Antibody mutations against a DUF4325 domain-containing protein

A glutamate projecting from a helix, met by both antibody chains, marks this site on a DUF4325 domain-containing protein from Bacteroidales. All structures and binding outcomes here are computational predictions, and none has been measured.

Target: MQTLLLADLIGTELQSRTEAKRILTYISSSTYEKDIVIDFQGVMFISRSFADEFCEITEQHKLTHTIDVINKNEYVETVLDIVLRNRYQPKNVPDTGETKTFRDMDSLSEFLLTI

Starting antibody Fv: VH: QVQLQQSGADLVRPGASVKLSCTASGFNINRNLIHWVKQRPEQGLEWIGRILLDFDYTKYAPKFQDKATLTADTSSNTAYLQLSSLTSEDTAVYYCGRFDEEASWGQGTTLTVSS VL: DIVMTQSQKLMSTSVGDRVSITCKASQIISKYFAWYQQKPGQSPKPLIYLASTRNTGVPDRFTGSGSGTDFTLTINNVQSDDLADYFCLQSSYTPYTFGAGTKLELK

Folding the sequences together gives this model.
């Protein structure tokens, strides 16, 4: 199991797709470890662009790694939930506000397995 | 210094509408989830909903879906709770706040609905 | 909706005692669970988030524990300043719900 503490590896405010792609570098360097833990401890902000790229990276690696995401604050968790649901919901379906929040699932990999 | 400053006490008639304000200092309201909570002595604390302005995201507790409207304004760094069709059941103290690690609550606004 | 039950509405204690306030969820919830302190005429003050992590500035005599459905706030070496109402909050599933509170008073 390898833990990637994003606040230390990248920063406390995560602004860009480029910053998210640094996570890919760490995942790729972990050839022997299938269990990856991405730790958001100390991360206070993520942008829409970061969140979208983060979701793309984790989706691309879900069959080769078990990716677990921990210590999201409420803001980060909500932004990731919004971005994830927008990626996988059919277009032209109105957002009623009744969608299950990401906070209802403790793991991003667990959520991705339900769709 | 992080602070949430709420509008002053208000006395309104049944059937009217009211708009309560919550102004942030020390952080940007558009980048934070802002929650609203109702408190009455006999009913305790009730979560009304939350807003994340940058994502055009609102979520309401079902019992407040037809009572409350959450909005926010980036230029004044202020969140608003609008309550419609006021009754004596809306007499309460209303709080705005953030939860979790960055938890901070405003001082509360006392709303009295009386004929 | 998830019901948060604080079975003890009122607890009497003495300065220096150890007190445990419980909160039970009507179904299994995640670790997104918090404790708040409230004194008359004041807004709720955050104590614990993520079930066991103290908010900034909270004395270490306050500890949170539990998971699933059963959560506990423990106050060691109770001080007179700790006499207040204590509320739990689950923020695992919307709508978020609070316990009805436990009042801590002197014997």
């Amino acid at each position: 199991m390898q833990t990637l503490l994003l606040a230390d590896l990248i920063g406390t405010e995560l602004q860009s797709r480029t910053e998210a792609k640094r996570i890919l570098t760490y995942i790729s360097s972990s050839t022997y470890e299938k269990d990856i833990v991405i730790d958001f401890q100390g991360v206070m902000f993520i942008s829409r662009s970061f969140a979208d790229e983060f979701c793309e990276i984790t989706e691309q690696h879900k069959l080769t790694h078990t990716i677990d995401v921990i210590n999201k604050n409420e803001y980060v968790e909500t932004v990731l939930d919004i971005v994830l649901r927008n990626r996988y919901q059919p277009k032209n379906v109105p957002d009623t506000g009744e969608t299950k929040t990401f906070r209802d699932m403790d793991s991003l990999s667990e959520f991705l397995l339900t769709i | 210094q992080v602070q949430l400053q709420q509008s002053g006490a208000d006395l309104v008639r049944p059937g009217a509408s009211v708009k309560l304000s919550c102004t942030a200092s020390g952080f940007n309201i558009n980048r934070n989830l802002i929650h609203w909570v109702k408190q009455r002595p006999e009913q305790g604390l009730e979560w009304i909903g939350r807003i994340l302005l940058d994502f055009d995201y609102t979520k309401y507790a079902p019992k407040f879906q037809d009572k409350a409207t959450l909005t926010a304004d980036t230029s004044s760094n202020t969140a608003y709770l609008q309550l419609s069709s006021l009754t004596s059941e809306d007499t309460a103290v209303y709080y705005c706040g953030r939860f979790d690690e960055e938890a901070s609550w405003g001082q509360g606004t006392t709303l009295t609905v009386s004929s | 909706d998830i019901v948060m039950t604080q079975s003890q509405k009122l607890m009497s204690t003495s300065v220096g005692d150890r007190v445990s306030i419980t909160c039970k969820a009507s179904q299994i919830i995640s670790k997104y669970f918090a404790w708040y302190q409230q004194k008359p005429g004041q807004s709720p003050k955050p104590l614990i988030y993520l079930a066991s992590t103290r908010n900034t500035g909270v004395p270490d005599r306050f500890t949170g524990s539990g998971s699933g459905t059963d959560f506990t706030l423990t106050i060691n070496n109770v001080q007179s300043d700790d006499l207040a109402d204590y509320f739990c909050l689950q923020s695992s599933y919307t709508p978020y719900t609070f316990g009805a509170g436990t009042k801590l008073e002197l014997k």

Numbering is sequential along each chain. Antibody residues are labelled heavy or light, and unlabelled residues belong to the target. The glutamate, E74, initially pairs with heavy R50 and hydrogen-bonds to heavy H35 and light Y96. Each candidate is built on and compared with the reference, the best design so far.

Problem: True or false: combining heavy L33F, light Y32F and light Y96F changes binding very little.

Solution: False; predicted binding deteriorates. Heavy L33 rests against E74 and T78, while light Y32 and light Y96 hydrogen-bond to E77 and E74, respectively. No reliable pose emerges, so added bulk and missing hydroxyls are both possible causes.

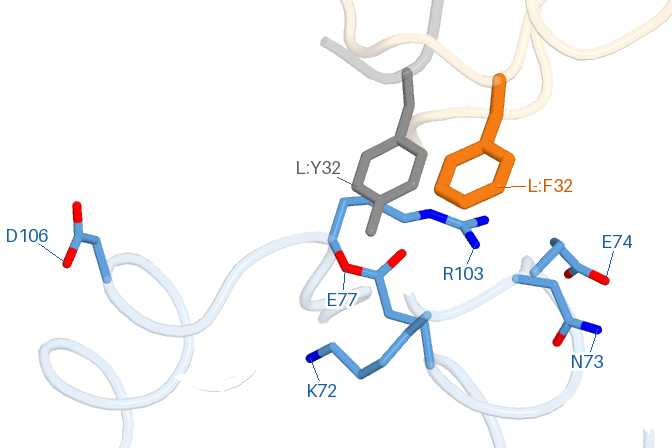
Light Y32F near K72, E74 and E77, with the old side chain gray, the new one orange and target residues blue. Here and below, any dashes link polar atoms that lie close in one sampled model; only those that persist from model to model count as bonds in the text.

Problem: Is it true, as my colleague thinks, that heavy L33F with light S91Y binds more poorly than the reference?

Solution: Yes, modelled binding is weaker. Light S91 has no stable contact to lose. Either new ring might crowd the interface, though the candidate's placement is uncertain.

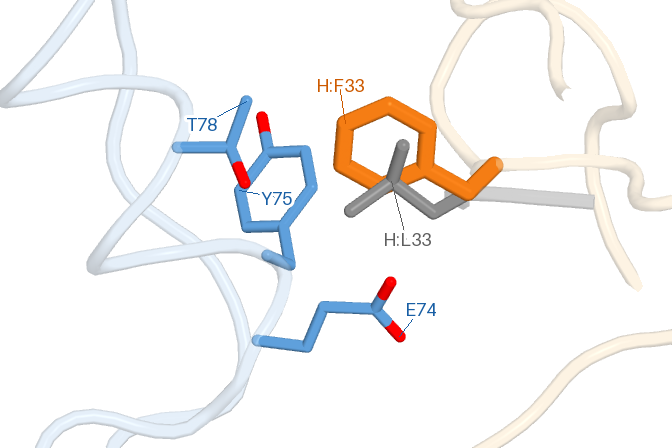
Heavy L33F beside E74, Y75 and T78.

Problem: Could heavy L33K cost the antibody some grip?

Solution: Yes, the predicted grip loosens. The new contacts are unresolved, but lysine probably suits leucine's place against E74 and T78 poorly: burying a charge is costly, even near a glutamate.

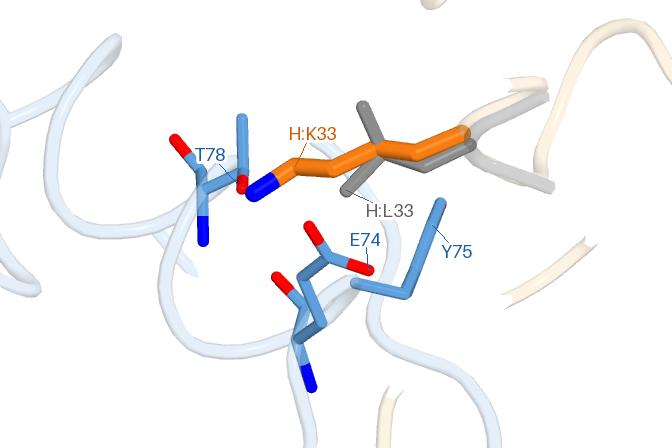
Heavy L33K laid onto the reference pose, with E74, Y75 and T78.

Problem: Can you tell me whether heavy D54K with light S30G damages the interface?

Solution: Yes, binding is expected to suffer. Heavy D54 only grazes R48, and light S30 has no lasting contact. Without a dependable pose, the contacts do not explain the loss.

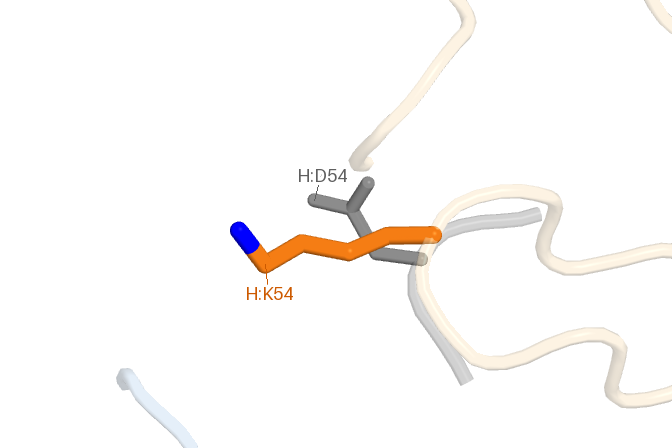
Heavy D54K laid onto the reference pose, with no target residue close enough to draw.

Problem: I only have budget for candidates that improve binding. Does heavy L33N qualify?

Solution: It doesn't; computed binding goes down. Asparagine is about leucine's size but polar. Although its placement is unclear, the result suggests that the contact with E74 and T78 depends on a nonpolar surface.

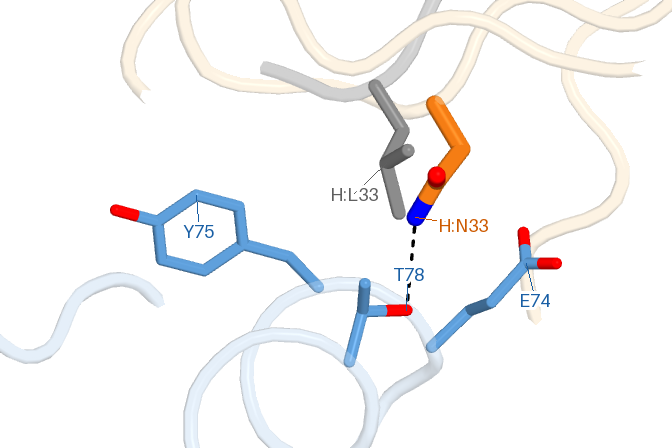
Heavy L33N beside E74, Y75 and T78.

Problem: Does heavy F55Y with light S91R make the antibody stick better?

Solution: No, predicted binding stays roughly where it was, and neither mutation is kept. Heavy Y55 lies against R48, V79 and I82, as phenylalanine does. Light R91 newly meets E74 and forms a salt bridge with E77, while the pose shifts and heavy D100 no longer sits close to the like-charged E74. These attractive changes leave the flat result unexplained.

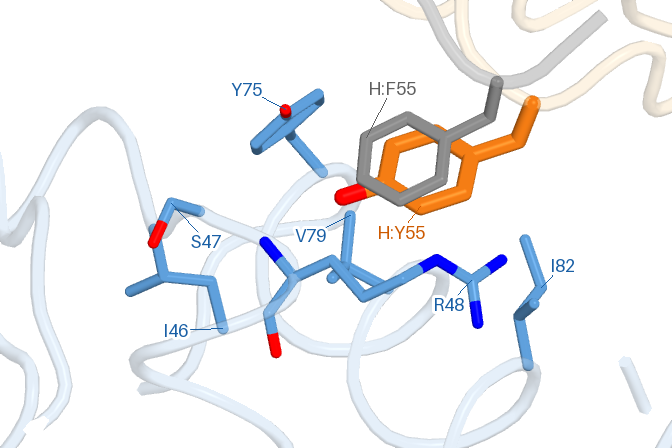
Heavy F55Y among R48, Y75, V79 and I82.

Problem: True or false: heavy D54L with heavy F99D changes binding very little.

Solution: False; modelled binding deteriorates. The original residues only brush R48 and E74, respectively. A new carboxylate might repel E74, but no trustworthy pose supports this, and the mutations are not separated.

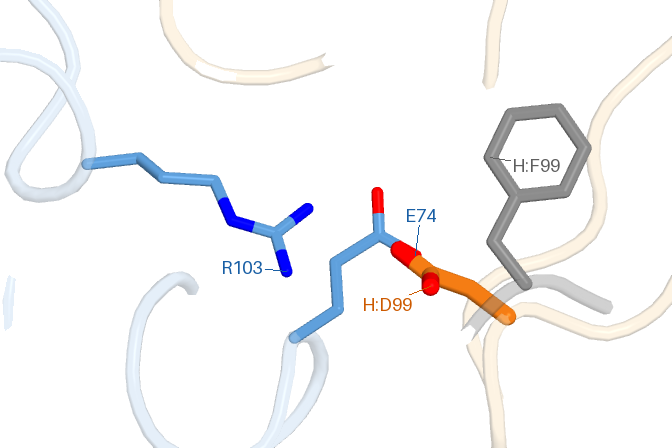
Heavy F99D laid onto the reference pose, with E74 and R103.

Problem: My colleague expects heavy L33F, light S92T and light Y93H together to bind more poorly. Do you agree?

Solution: Yes, the prediction is weaker binding. Light Y93 leans on D104, which light S92 just reaches. The new contacts are unknown. Phenylalanine at heavy 33 is again a suspect, though again in company.

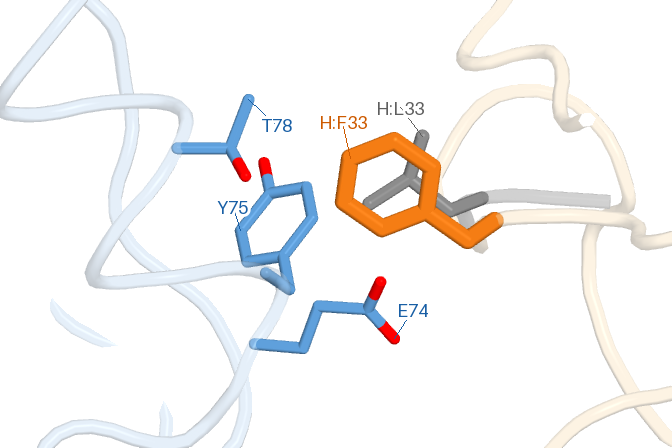
Heavy L33F with E74, Y75 and T78.

Problem: Could heavy Y57S with light S91R cost some grip?

Solution: No, the predicted grip tightens, and this candidate replaces the starting design as the reference. Heavy 57 gives up packing against T78 and I82, its serine merely grazing I82. Light R91 reaches E74 and forms a salt bridge with E77, while the pose shifts and heavy R50 loses its bridge to E74. Since light S91R brings no gain alongside heavy F55Y, shrinking heavy 57 may help the antibody settle against this acidic patch.

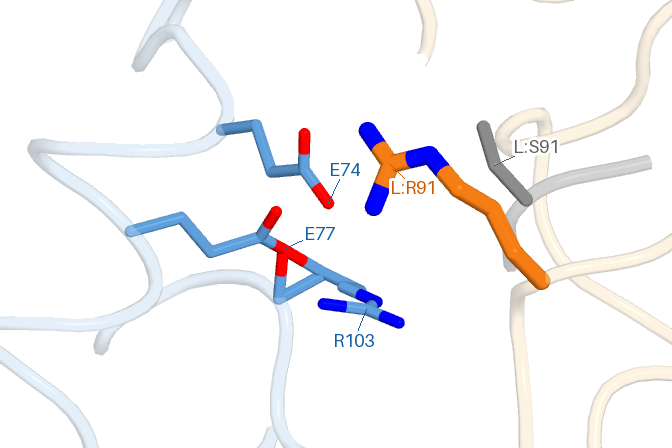
Light S91R near E74, E77 and R103.

Problem: Would combining heavy L33N, heavy H35W and light S92D damage the interface?

Solution: Yes, binding is expected to suffer badly. Heavy L33 now touches Y75 as well as E74 and T78, heavy H35 hydrogen-bonds to E74, and light S92 has no regular partner. No convincing pose results; lost nonpolar packing and a bulky tryptophan beside E74 are plausible causes.

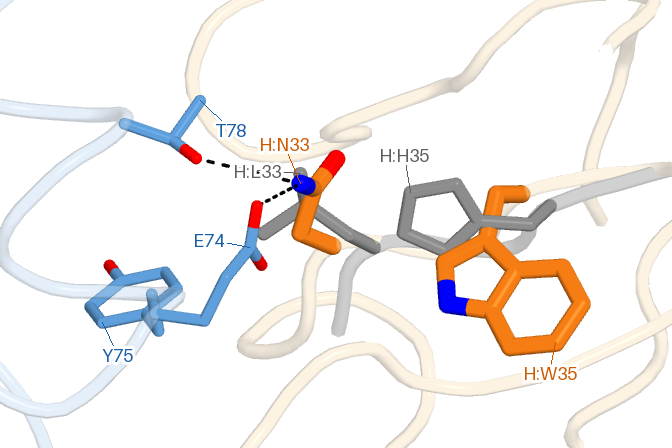
Heavy L33N and heavy H35W beside E74, Y75 and T78.

Problem: My budget covers only improvements. Does heavy R31F with heavy L52V qualify?

Solution: It doesn't; computed binding falls steeply. Heavy R31 pairs with E13 and lies against F45, while heavy L52 meets Y75. The new arrangement is uncertain, but phenylalanine cannot form a salt bridge, and valine may fall short of Y75.

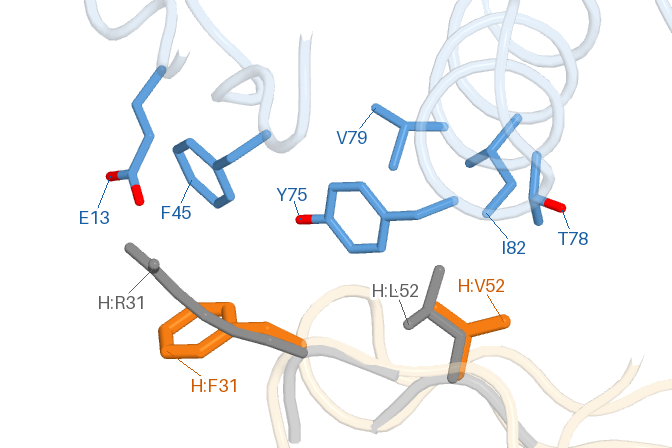
Heavy R31F and heavy L52V laid onto the reference pose, with E13, F45 and Y75.

Problem: In your view, does heavy L33F with light T94L make the antibody stick better?

Solution: No, predicted binding is much worse. Light T94 only skims T101, whereas heavy L33 nestles against E74, Y75 and T78. A ring may not fit there, though the second mutation and the lack of a reliable pose leave this unproven.

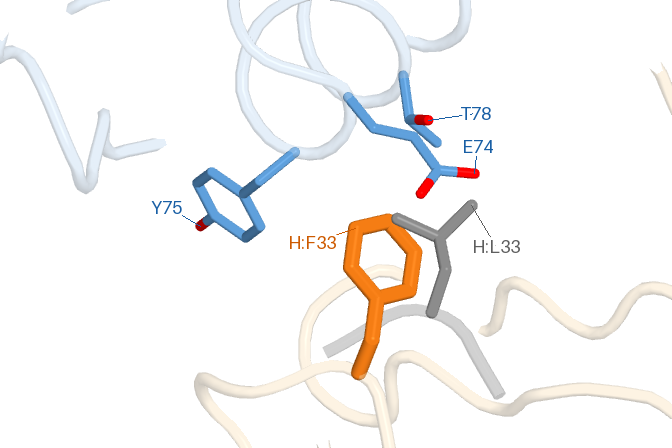
Heavy L33F near E74, Y75 and T78.

Problem: True or false: combining heavy F55Y, heavy S57D and heavy E102L changes binding very little.

Solution: False; modelled binding improves, and all three enter the reference. Heavy Y55 keeps the ring's packing and adds a hydrogen bond to the R48 backbone. Heavy D57 sits against I82 and forms a salt bridge with R85. Heavy L102 reaches M44, which the glutamate no longer holds. Elsewhere, heavy L52 gains T78 and light K31 hydrogen-bonds to N71, while light Y32 loses its bond to E77. Each substitution suits its neighbors chemically, so none takes sole credit.

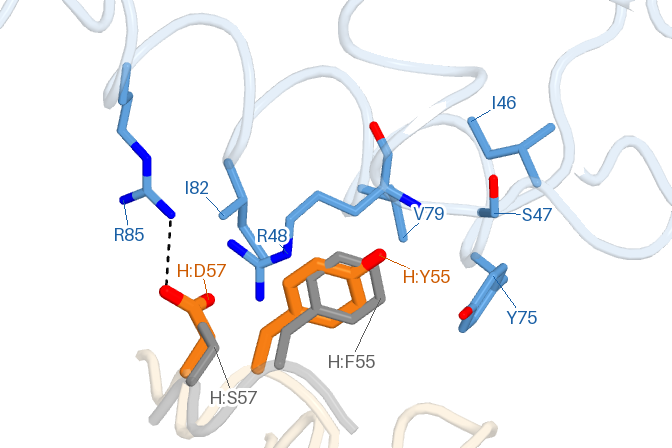
Heavy F55Y and heavy S57D among R48, V79, I82 and R85.

Problem: Is it true, as my colleague thinks, that heavy D57Y with light R91S binds more poorly?

Solution: Yes, predicted binding is far weaker. Restoring these starting residues removes their salt bridges to R85 and E77. In the shifted pose, heavy Y57 covers T78 and I82, light S91 makes a backbone hydrogen bond with R103, and heavy L33 leaves Y75. Heavy R50 regains E74 and heavy D100 pairs with R103, apparently without compensating.

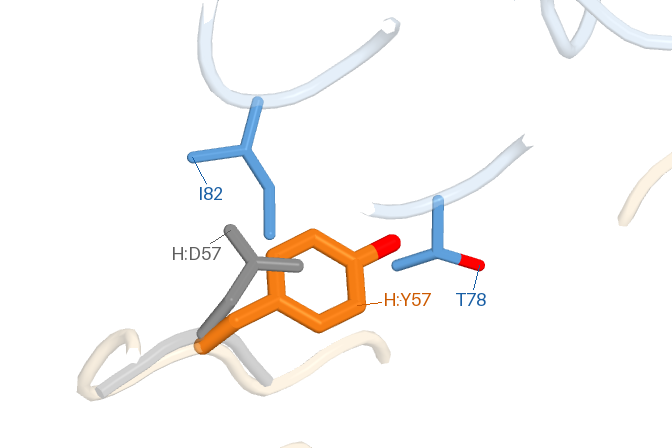
Heavy D57Y beside T78 and I82, with the reference laid onto the new pose.

Problem: Could heavy D54E cost the antibody some grip?

Solution: No, the computed grip tightens, making this the reference. Aspartate scarcely reaches R48, whereas glutamate hydrogen-bonds to Y75. The charge is unchanged, so the extra methylene probably supplies the necessary reach.

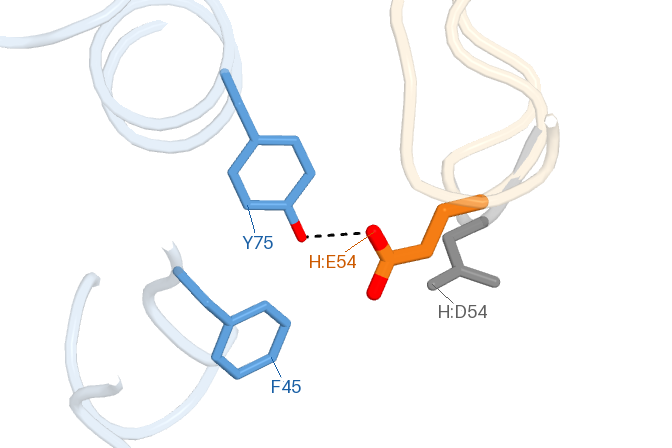
Heavy D54E near F45 and Y75.

Problem: Can you tell me whether heavy D100E damages the interface?

Solution: No, binding is expected to hold about level, and the reference stays. Either acid makes only glancing contact with E74, so extra length seems to offer nothing here.

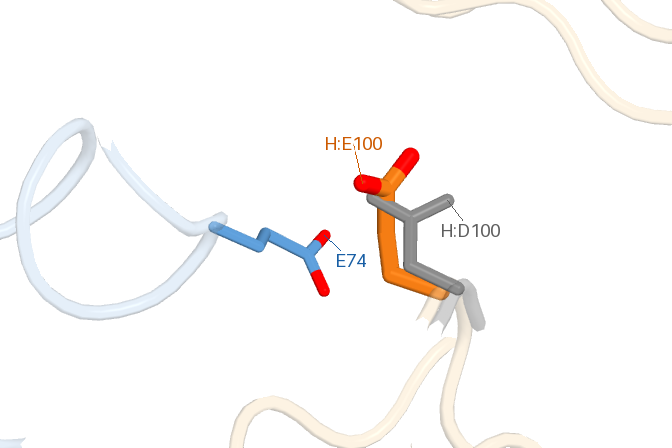
Heavy D100E beside E74.

Problem: I can fund only improvements. Does combining heavy D57Y, heavy F99L and light A51V qualify?

Solution: It doesn't; predicted binding drops sharply. Heavy 57 trades its R85 salt bridge for tyrosine packing against T78 and I82. Heavy 99 still only brushes E74, and light 51 remains without a partner. The lost bridge is the likeliest cause, apparently outweighing heavy R50's move away from R85 to pair with E74.

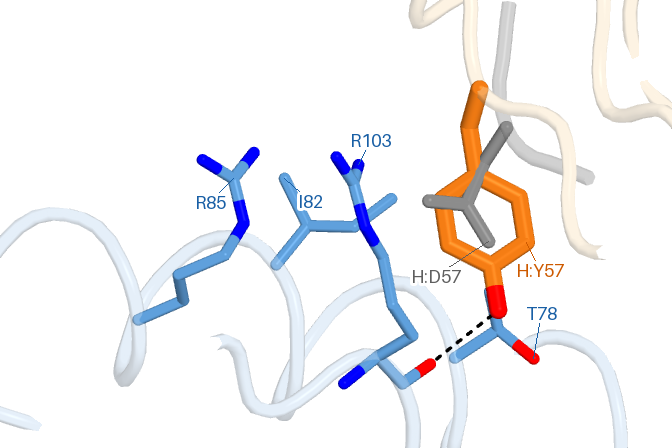
Heavy D57Y among T78, I82 and R85.

Problem: Do heavy R50P, heavy D100Y and light Y32G together make the antibody stick better?

Solution: No, modelled binding is much worse. The pose shifts, and none of the new residues holds the target. Heavy R50's unfavorable closeness to R85 disappears, but so does light Y32's hydrogen bond to the K72 backbone. Proline and glycine may also reshape their loops.

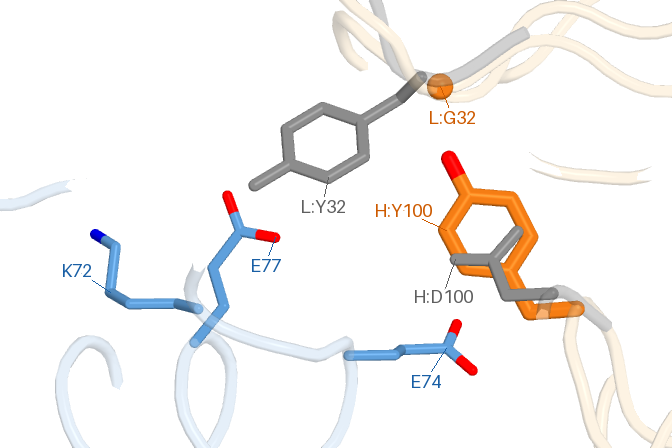
Light Y32G and heavy D100Y near K72, E74 and E77.

The best design carries heavy D54E, heavy F55Y, heavy Y57D, heavy E102L and light S91R, and is predicted to bind far better than the start.

Final antibody Fv: VH: QVQLQQSGADLVRPGASVKLSCTASGFNINRNLIHWVKQRPEQGLEWIGRILLEYDDTKYAPKFQDKATLTADTSSNTAYLQLSSLTSEDTAVYYCGRFDELASWGQGTTLTVSS VL: DIVMTQSQKLMSTSVGDRVSITCKASQIISKYFAWYQQKPGQSPKPLIYLASTRNTGVPDRFTGSGSGTDFTLTINNVQSDDLADYFCLQRSYTPYTFGAGTKLELK

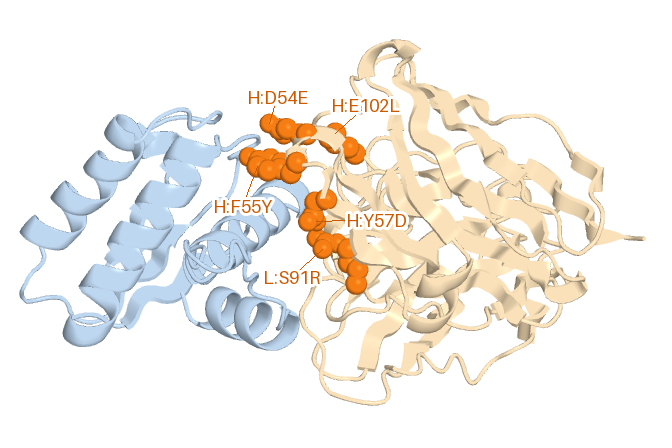
The final complex, with the target pale blue, the antibody pale orange and side chains that differ from the start as orange spheres.

The predictions favor a nonpolar center with matched charges around it. Leucines at heavy 33 and heavy 52 cover Y75 and T78, and an aromatic ring at heavy 55 lies against R48, V79 and I82. Histidine at heavy 35 hydrogen-bonds to E74, arginine at light 91 pairs with E77, and aspartate at heavy 57 pairs with R85. Glutamate at heavy 54, reaching Y75, is the only gain traced to a single mutation.

At the edges, the models favor heavy R31 against F45 and hydrogen-bonding side chains at light 31 and light 32 for N71 and the K72 backbone. Heavy L102's contact with M44 and heavy Y55's hydrogen bond do not persist in the final model, so they look less dependable.

The predictions disfavor lysine or asparagine at heavy 33. Phenylalanine there, or a return to tyrosine at heavy 57, also looks best avoided, although that evidence comes only from combined mutations.